# Side-chain replacements in a minibinder against bacterial Cys-tRNA(Pro)/Cys-tRNA(Cys) deacylase

A loop phenylalanine, set beside a leucine in a stretch rich in glutamates, marked the site studied on bacterial Cys-tRNA(Pro)/Cys-tRNA(Cys) deacylase. None of these binders was made or assayed; all structures and binding effects were predicted.

Target sequence: MKTNAARILDSLGIPYELRTYEVDPSDLTAGTVARKIGLPPEQVWKTLVARGDRHGVCFAVVPGSAQLDLKAMARLTGDRKVDTVPLKEVQPLTGYVRGGVTALGAKKAYPVYADETIELFEVVSISAGVRGTQILVAPGDYLRATRAKVGAIASPGGDAD

Starting 76-residue binder: MREKRRRLRKTLKIFRRYLRRQEGVDWREVYEAVKSGEPDEETVRRMLRGIPDPDDRRWAEFFVRAAYEAHAALRE

Predicted complex (target, then binder):
């Protein structure tokens, strides 16, 4: 089943693979996703919704095992302060639910910022925009498709604890 | 080949920056091991066990994995 994110990649002529997995609503962590789709956890990436005080809502794309470095993010976006948005705002802002957020095909065309380590792998996994489906894509293609700006925005200490 | 070497260099640069801030590890020893690729990946992972924070240790392992994938790509 193709999602809006996958249809965008098709329209750009970008090769990708879809992998599906059984969703456990009580465990949406990237580590579990990685195990279920058969990828190293370092290659499974998450999309966070953030808001800067000057430039508004944007996407932050970081490794699933990492946290967003809010100060570094603010420097990259040109804001004085950036925060992640409350979970209740994610769906109204993006059209996606938690565990299915992706920068491709969101309700509005928000700026995208990706952690610089995305380029260290030949393939990464991102959400297809629905729980239970991941897109495997080359990082260079992903960065072009999203027009992402790259910076050092990931820090240690994800939600695994 | 040229792109694959650039990826390894980028990985090592980012890893060195991160690793120098860590406690419980001889950062130079780990960096040189990863740069050479001569020890197997598990050997390097054992060198990281001294990092006290498990999230920091997991992040260091992320860079080790990236470097070893780049080494493997260069041998192809």
């Amino acid at each position: 089943m193709k999602t809006n994110a996958a249809r965008i990649l098709d329209s750009l002529g970008i090769p990708y693979e879809l992998r599906t997995y059984e969703v456990d609503p009580s465990d949406l962590t990237a580590g579990t996703v990685a195990r279920k789709i058969g990828l190293p956890p370092e290659q499974v990436w998450k999309t966070l919704v953030a808001r800067g005080d000057r430039h508004g809502v944007c996407f932050a794309v970081v490794p699933g095992s990492a946290q967003l470095d809010l100060k570094a993010m603010a420097r990259l976006t040109g804001d004085r302060k950036v925060d992640t948005v409350p979970l209740k705002e994610v769906q109204p802002l993006t059209g996606y639910v938690r565990g299915g957020v992706t920068a491709l095909g969101a309700k509005k065309a928000y700026p995208v910022y990706a952690d610089e380590t995305i380029e260290l792998f030949e393939v990464v996994s991102i959400s297809a925009g629905v729980r239970g489906t991941q897109i495997l894509v080359a990082p260079g293609d992903y960065l072009r498709a999203t027009r992402a700006k790259v910076g050092a925005i990931a820090s240690p200490g994800g939600d695994a604890d | 080949m040229r792109e694959k070497r650039r990826r390894l260099r980028k990985t090592l640069k980012i890893f060195r920056r991160y690793l120098r801030r860590q406690e419980g590890v001889d950062w130079r020893e780990v960096y040189e091991a990863v740069k050479s690729g001569e020890p197997d990946e598990e050997t390097v992972r054992r060198m990281l066990r001294g990092i006290p924070d498990p999230d920091d240790r997991r992040w260091a392992e992320f860079f080790v994995r990236a470097a070893y994938e780049a080494h493997a790509a260069l041998r192809e």

Initially, binder helix 1 lay along target Glu116, Thr117, Glu119 and Leu120. Binder helix 4 set Trp59, Phe62 and Phe63 against a surface that included target Pro63, Thr117 and Phe121. Each round was built on, and compared with, the best design so far, called the template.

## Round 1: D55A/W59L

D55A/W59L was predicted to be neutral, and the template was kept. In helix 4, Ala55 gave up the aspartate's contact with target Gly157, while Leu59 traded the tryptophan's broad footprint, including target Pro63 and Pro156, for Thr117 and Phe121. The binder shifted and gained polar contacts that may have offset the losses.

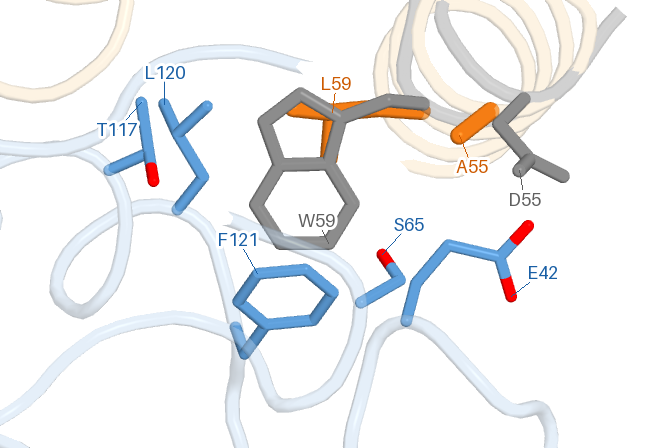
D55A/W59L near target Ser65, Thr117 and Phe121 (blue), with old side chains in gray, new ones in orange and the old binder overlaid on the new pose. Dashes in these pictures mark polar contacts in a single prediction; the description keeps to bonds found in a majority of the models.

## Round 2: T11I/W59L

T11I/W59L outperformed the template by a wide margin in silico and was carried forward. Ile11 in helix 1 met target Leu120 as threonine had, plausibly giving it a better nonpolar partner, while binder Leu59 now rested on target Glu42. The binder repositioned: its Arg21 paired with target Glu116, its Asp56 hydrogen-bonded to the target Gly157 backbone, and its Arg7 released target Glu122. The contrast with round 1 suggested a role for Ile11, but neither replacement was isolated.

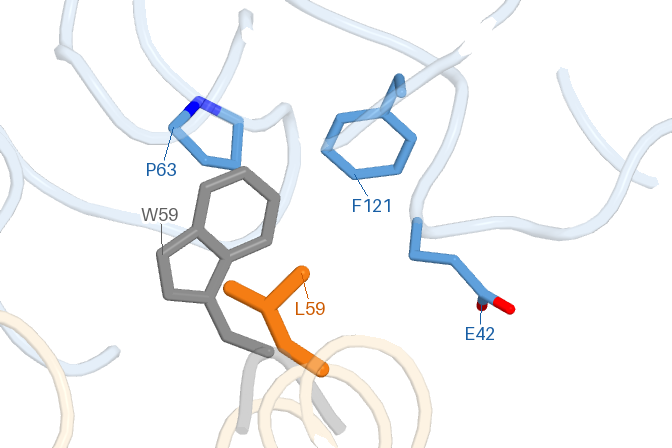
W59L beside target Glu42, Pro63 and Phe121, with the old binder overlaid on the new pose.

## Round 3: Y18F/F63L

Y18F/F63L left predicted binding essentially unchanged and was not adopted. Phe18 in helix 1 sat more firmly on target Thr117 than tyrosine had, and Leu63 in helix 4 retained target Thr117, Leu120 and Phe121. Binder Phe15 also reached target Leu120, without evident net benefit.

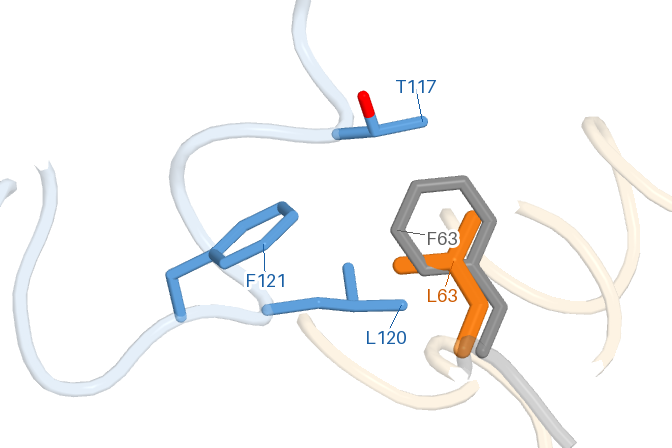
F63L against target Thr117, Leu120 and Phe121.

## Round 4: R17M/A66I

R17M/A66I came out far behind in the prediction. Uncharged Met17 in helix 1 could not keep the arginine's salt bridge to target Glu116, and Ile66 in helix 4, like alanine, only grazed target Leu120. The lost charge pair seemed the likelier cause.

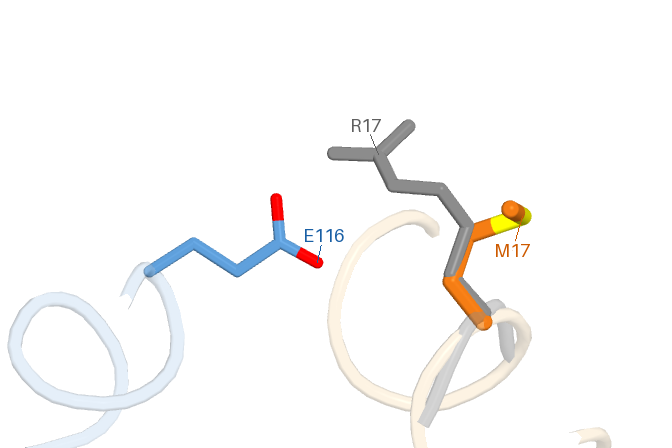
R17M opposite target Glu116.

## Round 5: D55A/F63L

With D55A/F63L, predicted binding was improved, and the variant became the template. Binder Ala55 largely withdrew from target Ser65, while binder Leu63 kept the phenylalanine's partners. Binder Phe15 and Phe62 gained contacts with target Leu120 and Gln43, respectively, perhaps because the smaller leucine let its neighbours settle. Each replacement had already appeared in a neutral pair, so neither could be credited alone.

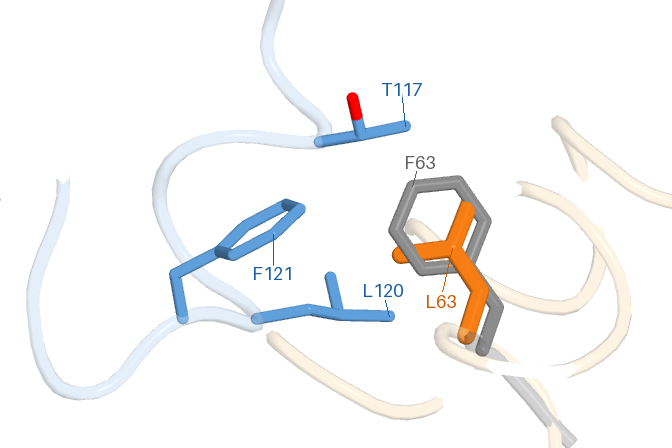
F63L among target Thr117, Leu120 and Phe121.

## Round 6: F62D/L63R

F62D/L63R was predicted to be strongly deleterious. In helix 4, Asp62 lost the ring's contacts with target Gln43 and Phe121 and put a negative charge beside target Glu42. Binder Arg63 formed a salt bridge with target Asp115 and a hydrogen bond with Thr117, but the binder moved. The new bonds apparently could not repay the repulsion and lost nonpolar packing.

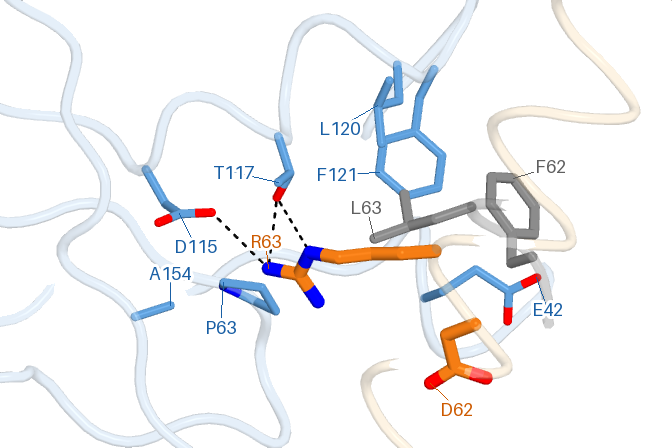
F62D/L63R with target Glu42, Asp115, Thr117 and Phe121.

## Round 7: F62A

F62A greatly underperformed the template in silico. Binder Ala62 still touched target Phe121 but could not reach Glu42 or Gln43, and several helix 1 contacts loosened. This single replacement indicated that removing the ring was costly even without introducing a charge.

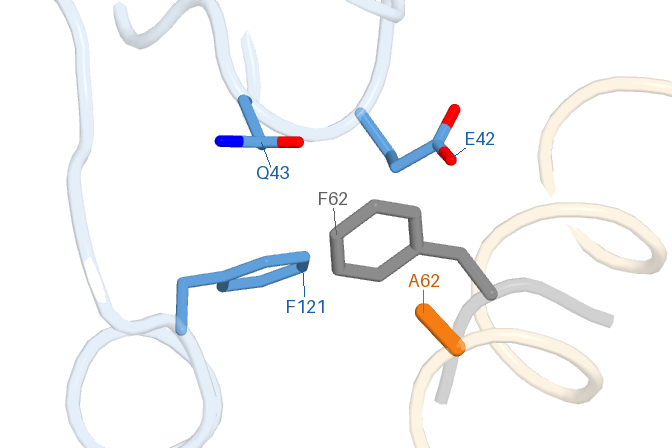
F62A facing target Glu42, Gln43 and Phe121.

## Round 8: R7Q

R7Q reduced predicted binding. Arg7 in helix 1 had only brushed target Glu119, whereas glutamine hydrogen-bonded to it, so the contacts did not explain the result. A positive charge near this acidic stretch may have helped at longer range.

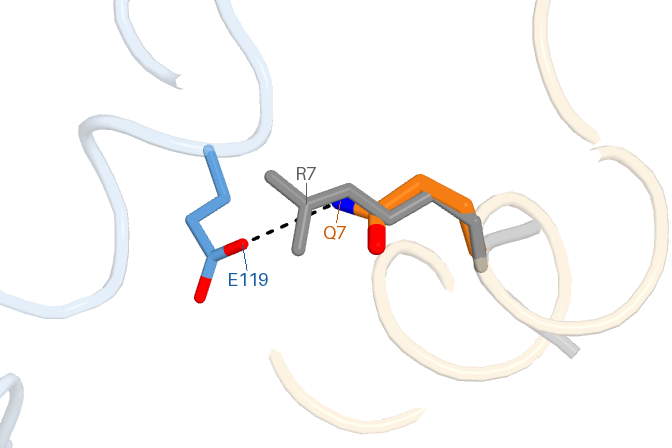
R7Q next to target Glu119.

## Round 9: I11F/D56E

The prediction placed I11F/D56E far behind the template. Binder Phe11 stayed on target Leu120, and binder Glu56 stayed on target Pro156 but lost the aspartate's hydrogen bond to the Gly157 backbone. The binder was displaced, and its Ile14, Phe15 and Leu59 each lost packing. Either the bulkier ring or the longer acid could have spoiled the fit.

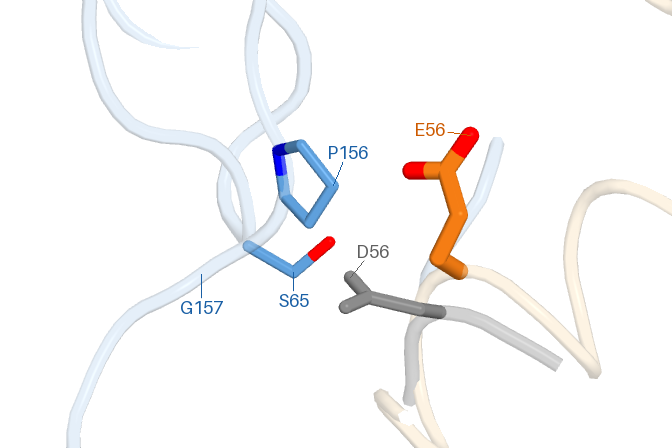
D56E near target Ser65, Pro156 and Gly157.

## Round 10: I14N/L59R

Predicted binding was sharply reduced by I14N/L59R. Ile14 in helix 1 had spanned target Glu116, Thr117, Glu119 and Leu120, and binder Leu59 had lain against target Glu42 and Pro63. The variant could not be placed reliably, leaving its contacts unknown; polar side chains presumably suited one or both packed positions poorly.

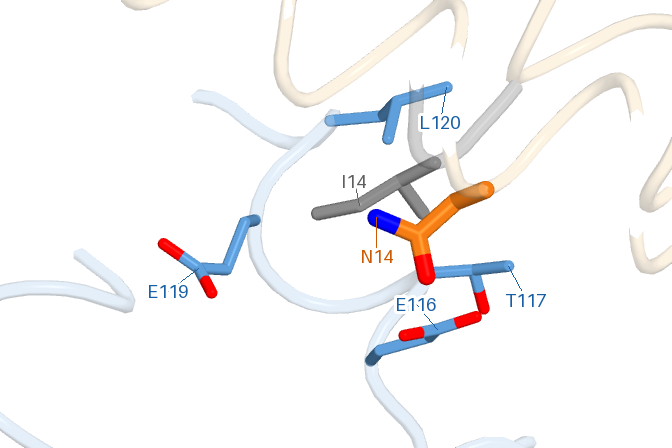
I14N overlaid on the template's pose, with target Glu116, Thr117, Glu119 and Leu120.

## Round 11: R17D/E69L

R17D/E69L underperformed badly in silico. Neither new side chain held a stable target contact. Binder Leu69 removed an acid from beside target Glu122, but binder Asp17 forfeited the salt bridge to target Glu116 and reversed the charge. As in round 4, losing Arg17 was the more plausible explanation, though it was not isolated.

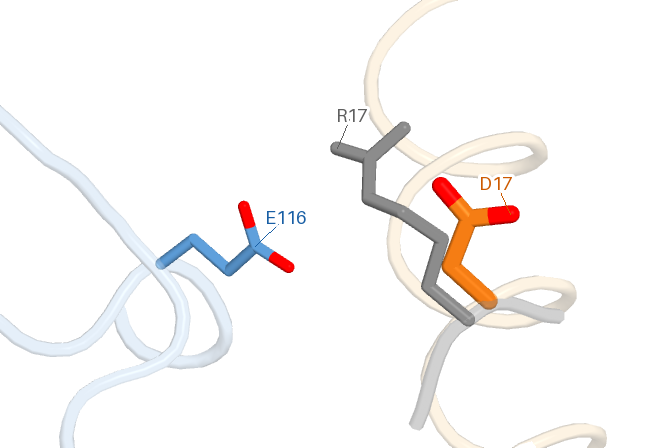
R17D across from target Glu116.

## Round 12: R7F/L63F

For R7F/L63F, the predicted effect was highly deleterious. Binder Phe7 remained marginal to target Glu119, and the restored binder Phe63 kept the leucine's partners, but the Phe15 and Phe62 contacts gained in round 5 vanished. Both the lost positive charge and renewed crowding may have contributed.

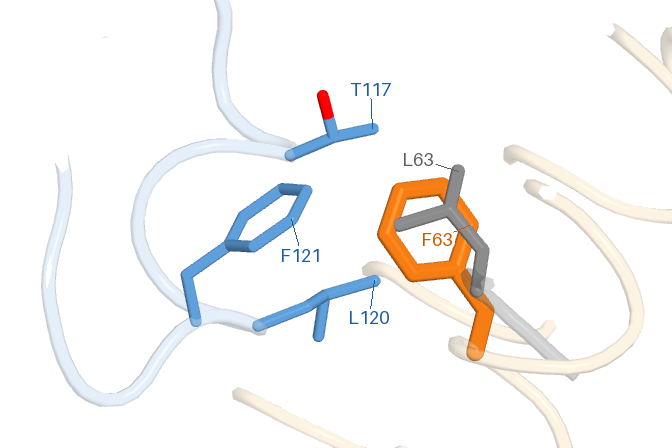
L63F against target Thr117, Leu120 and Phe121.

## Round 13: Y18E

Y18E fell far behind in the prediction. Binder Tyr18 had rested on target Thr117, and no dependable arrangement emerged with glutamate. Because phenylalanine had been tolerated within the round 3 pair, the loss probably reflected the missing ring or an acid near target Glu116, more than the missing hydroxyl.

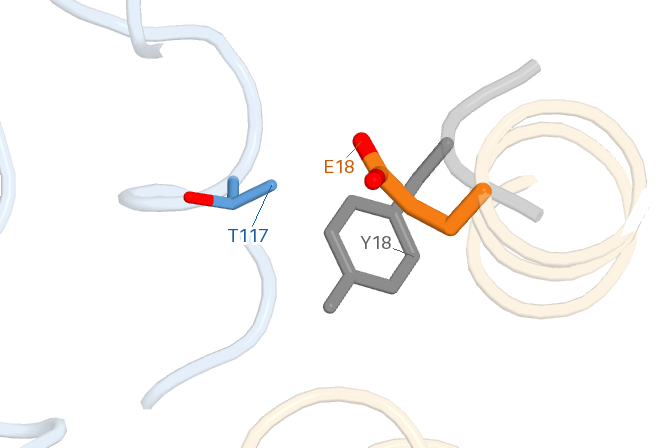
Y18E with target Thr117.

## Round 14: Y18E/R21A

Y18E/R21A greatly reduced predicted binding. Besides the binder's Tyr18 ring, it removed the helix 1 arginine that had paired with target Glu116, and the binding geometry was again uncertain. Since Y18E alone had been so damaging, the cost of R21A could not be judged.

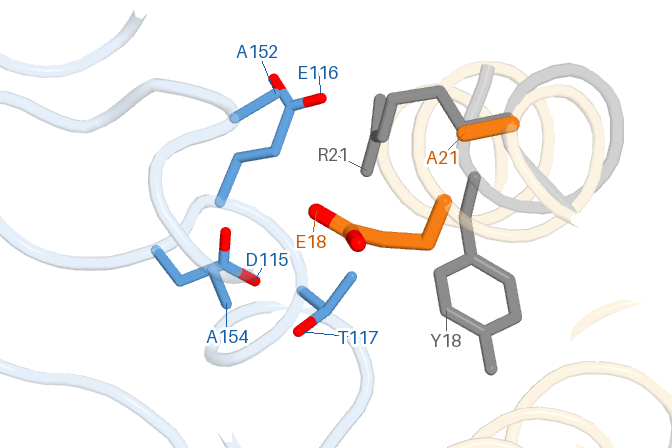
Y18E/R21A overlaid on the template's pose, near target Glu116, Thr117 and Ala152.

## Round 15: F15L/A66K

In silico, F15L/A66K underperformed the template. Binder Phe15 and Ala66 had both packed against target Leu120; Leu15 made no lasting contact, and Lys66 only skimmed it. The binder also shifted, separating its Arg21 from target Glu116. Poorer enclosure of target Leu120 was a reasonable explanation.

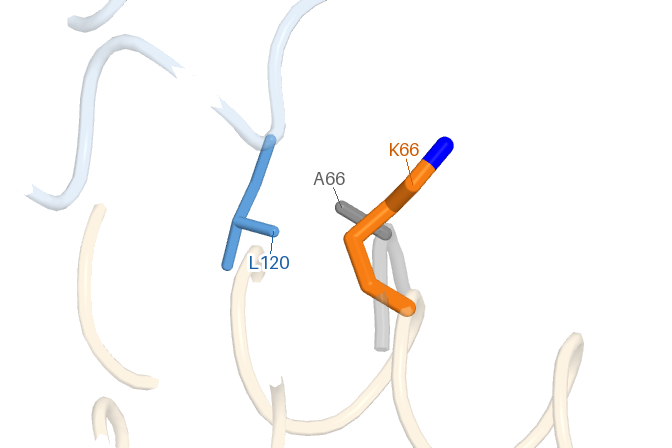
A66K beside target Leu120.

## Round 16: L59Y

L59Y was predicted to be beneficial and was adopted. Binder Tyr59 kept the leucine's contacts with target Glu42 and Pro63, extended to Thr117 and Phe121, and hydrogen-bonded to Thr117. A ring with a polar tip appeared well matched to this partly nonpolar surface bearing a threonine hydroxyl.

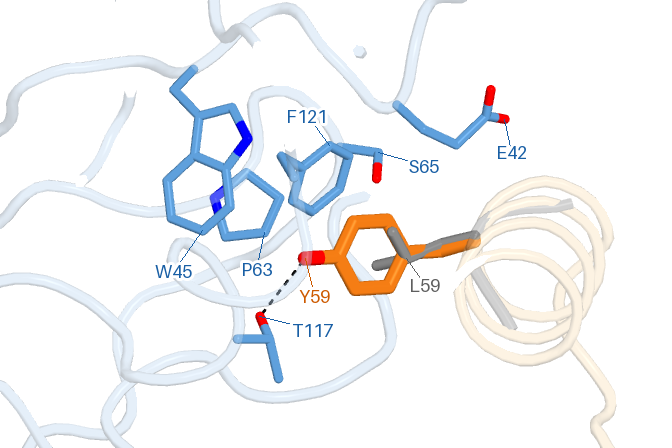
L59Y among target Glu42, Trp45, Pro63, Thr117 and Phe121.

## Resulting design and site preferences

The best design came from round 16 and carried T11I/D55A/W59Y/F63L relative to the start. It far outperformed the starting binder in silico, with a confidently predicted interface.

Final sequence: MREKRRRLRKILKIFRRYLRRQEGVDWREVYEAVKSGEPDEETVRRMLRGIPDPADRRYAEFLVRAAYEAHAALRE

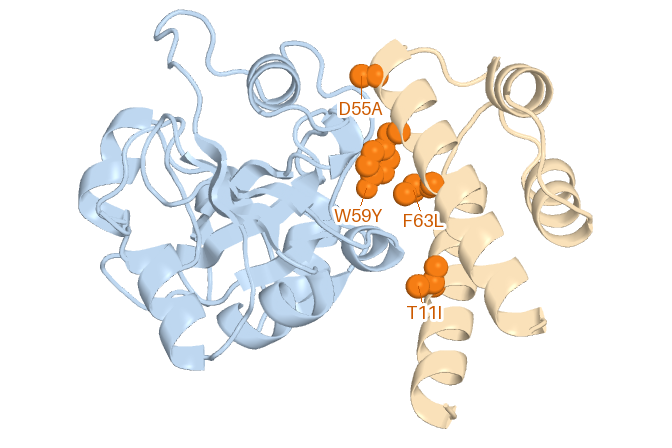
The whole final complex, with the target in pale blue, the binder in pale orange and the T11I/D55A/W59Y/F63L side chains as orange spheres.

The predictions favored a close nonpolar fit around target Leu120, supplied by binder Ile11, Ile14, Phe15, Leu63 and Ala66, although this evidence came from paired replacements. Single replacements gave the clearest support to three binder aromatics: Tyr18 on target Thr117, Tyr59 packing against and hydrogen-bonding to that threonine, and Phe62 spanning target Glu42, Gln43 and Phe121.

At the rim, they favored positive charge on binder helix 1, with Arg17 and Arg21 facing target Glu116, and Arg7 and Lys10 near target Glu119. The best design also kept binder Asp56, a short acid bonded to the target Gly157 backbone. The predictions argued against acids at binder positions 17, 18 and 62, shrinking Phe62 to alanine, and strongly polar or charged residues in the packed centre. More tentatively, they disfavored phenylalanine at binder positions 11 and 63. An added hydrogen bond or salt bridge did not by itself ensure better predicted binding when packing or complementary charge was given up.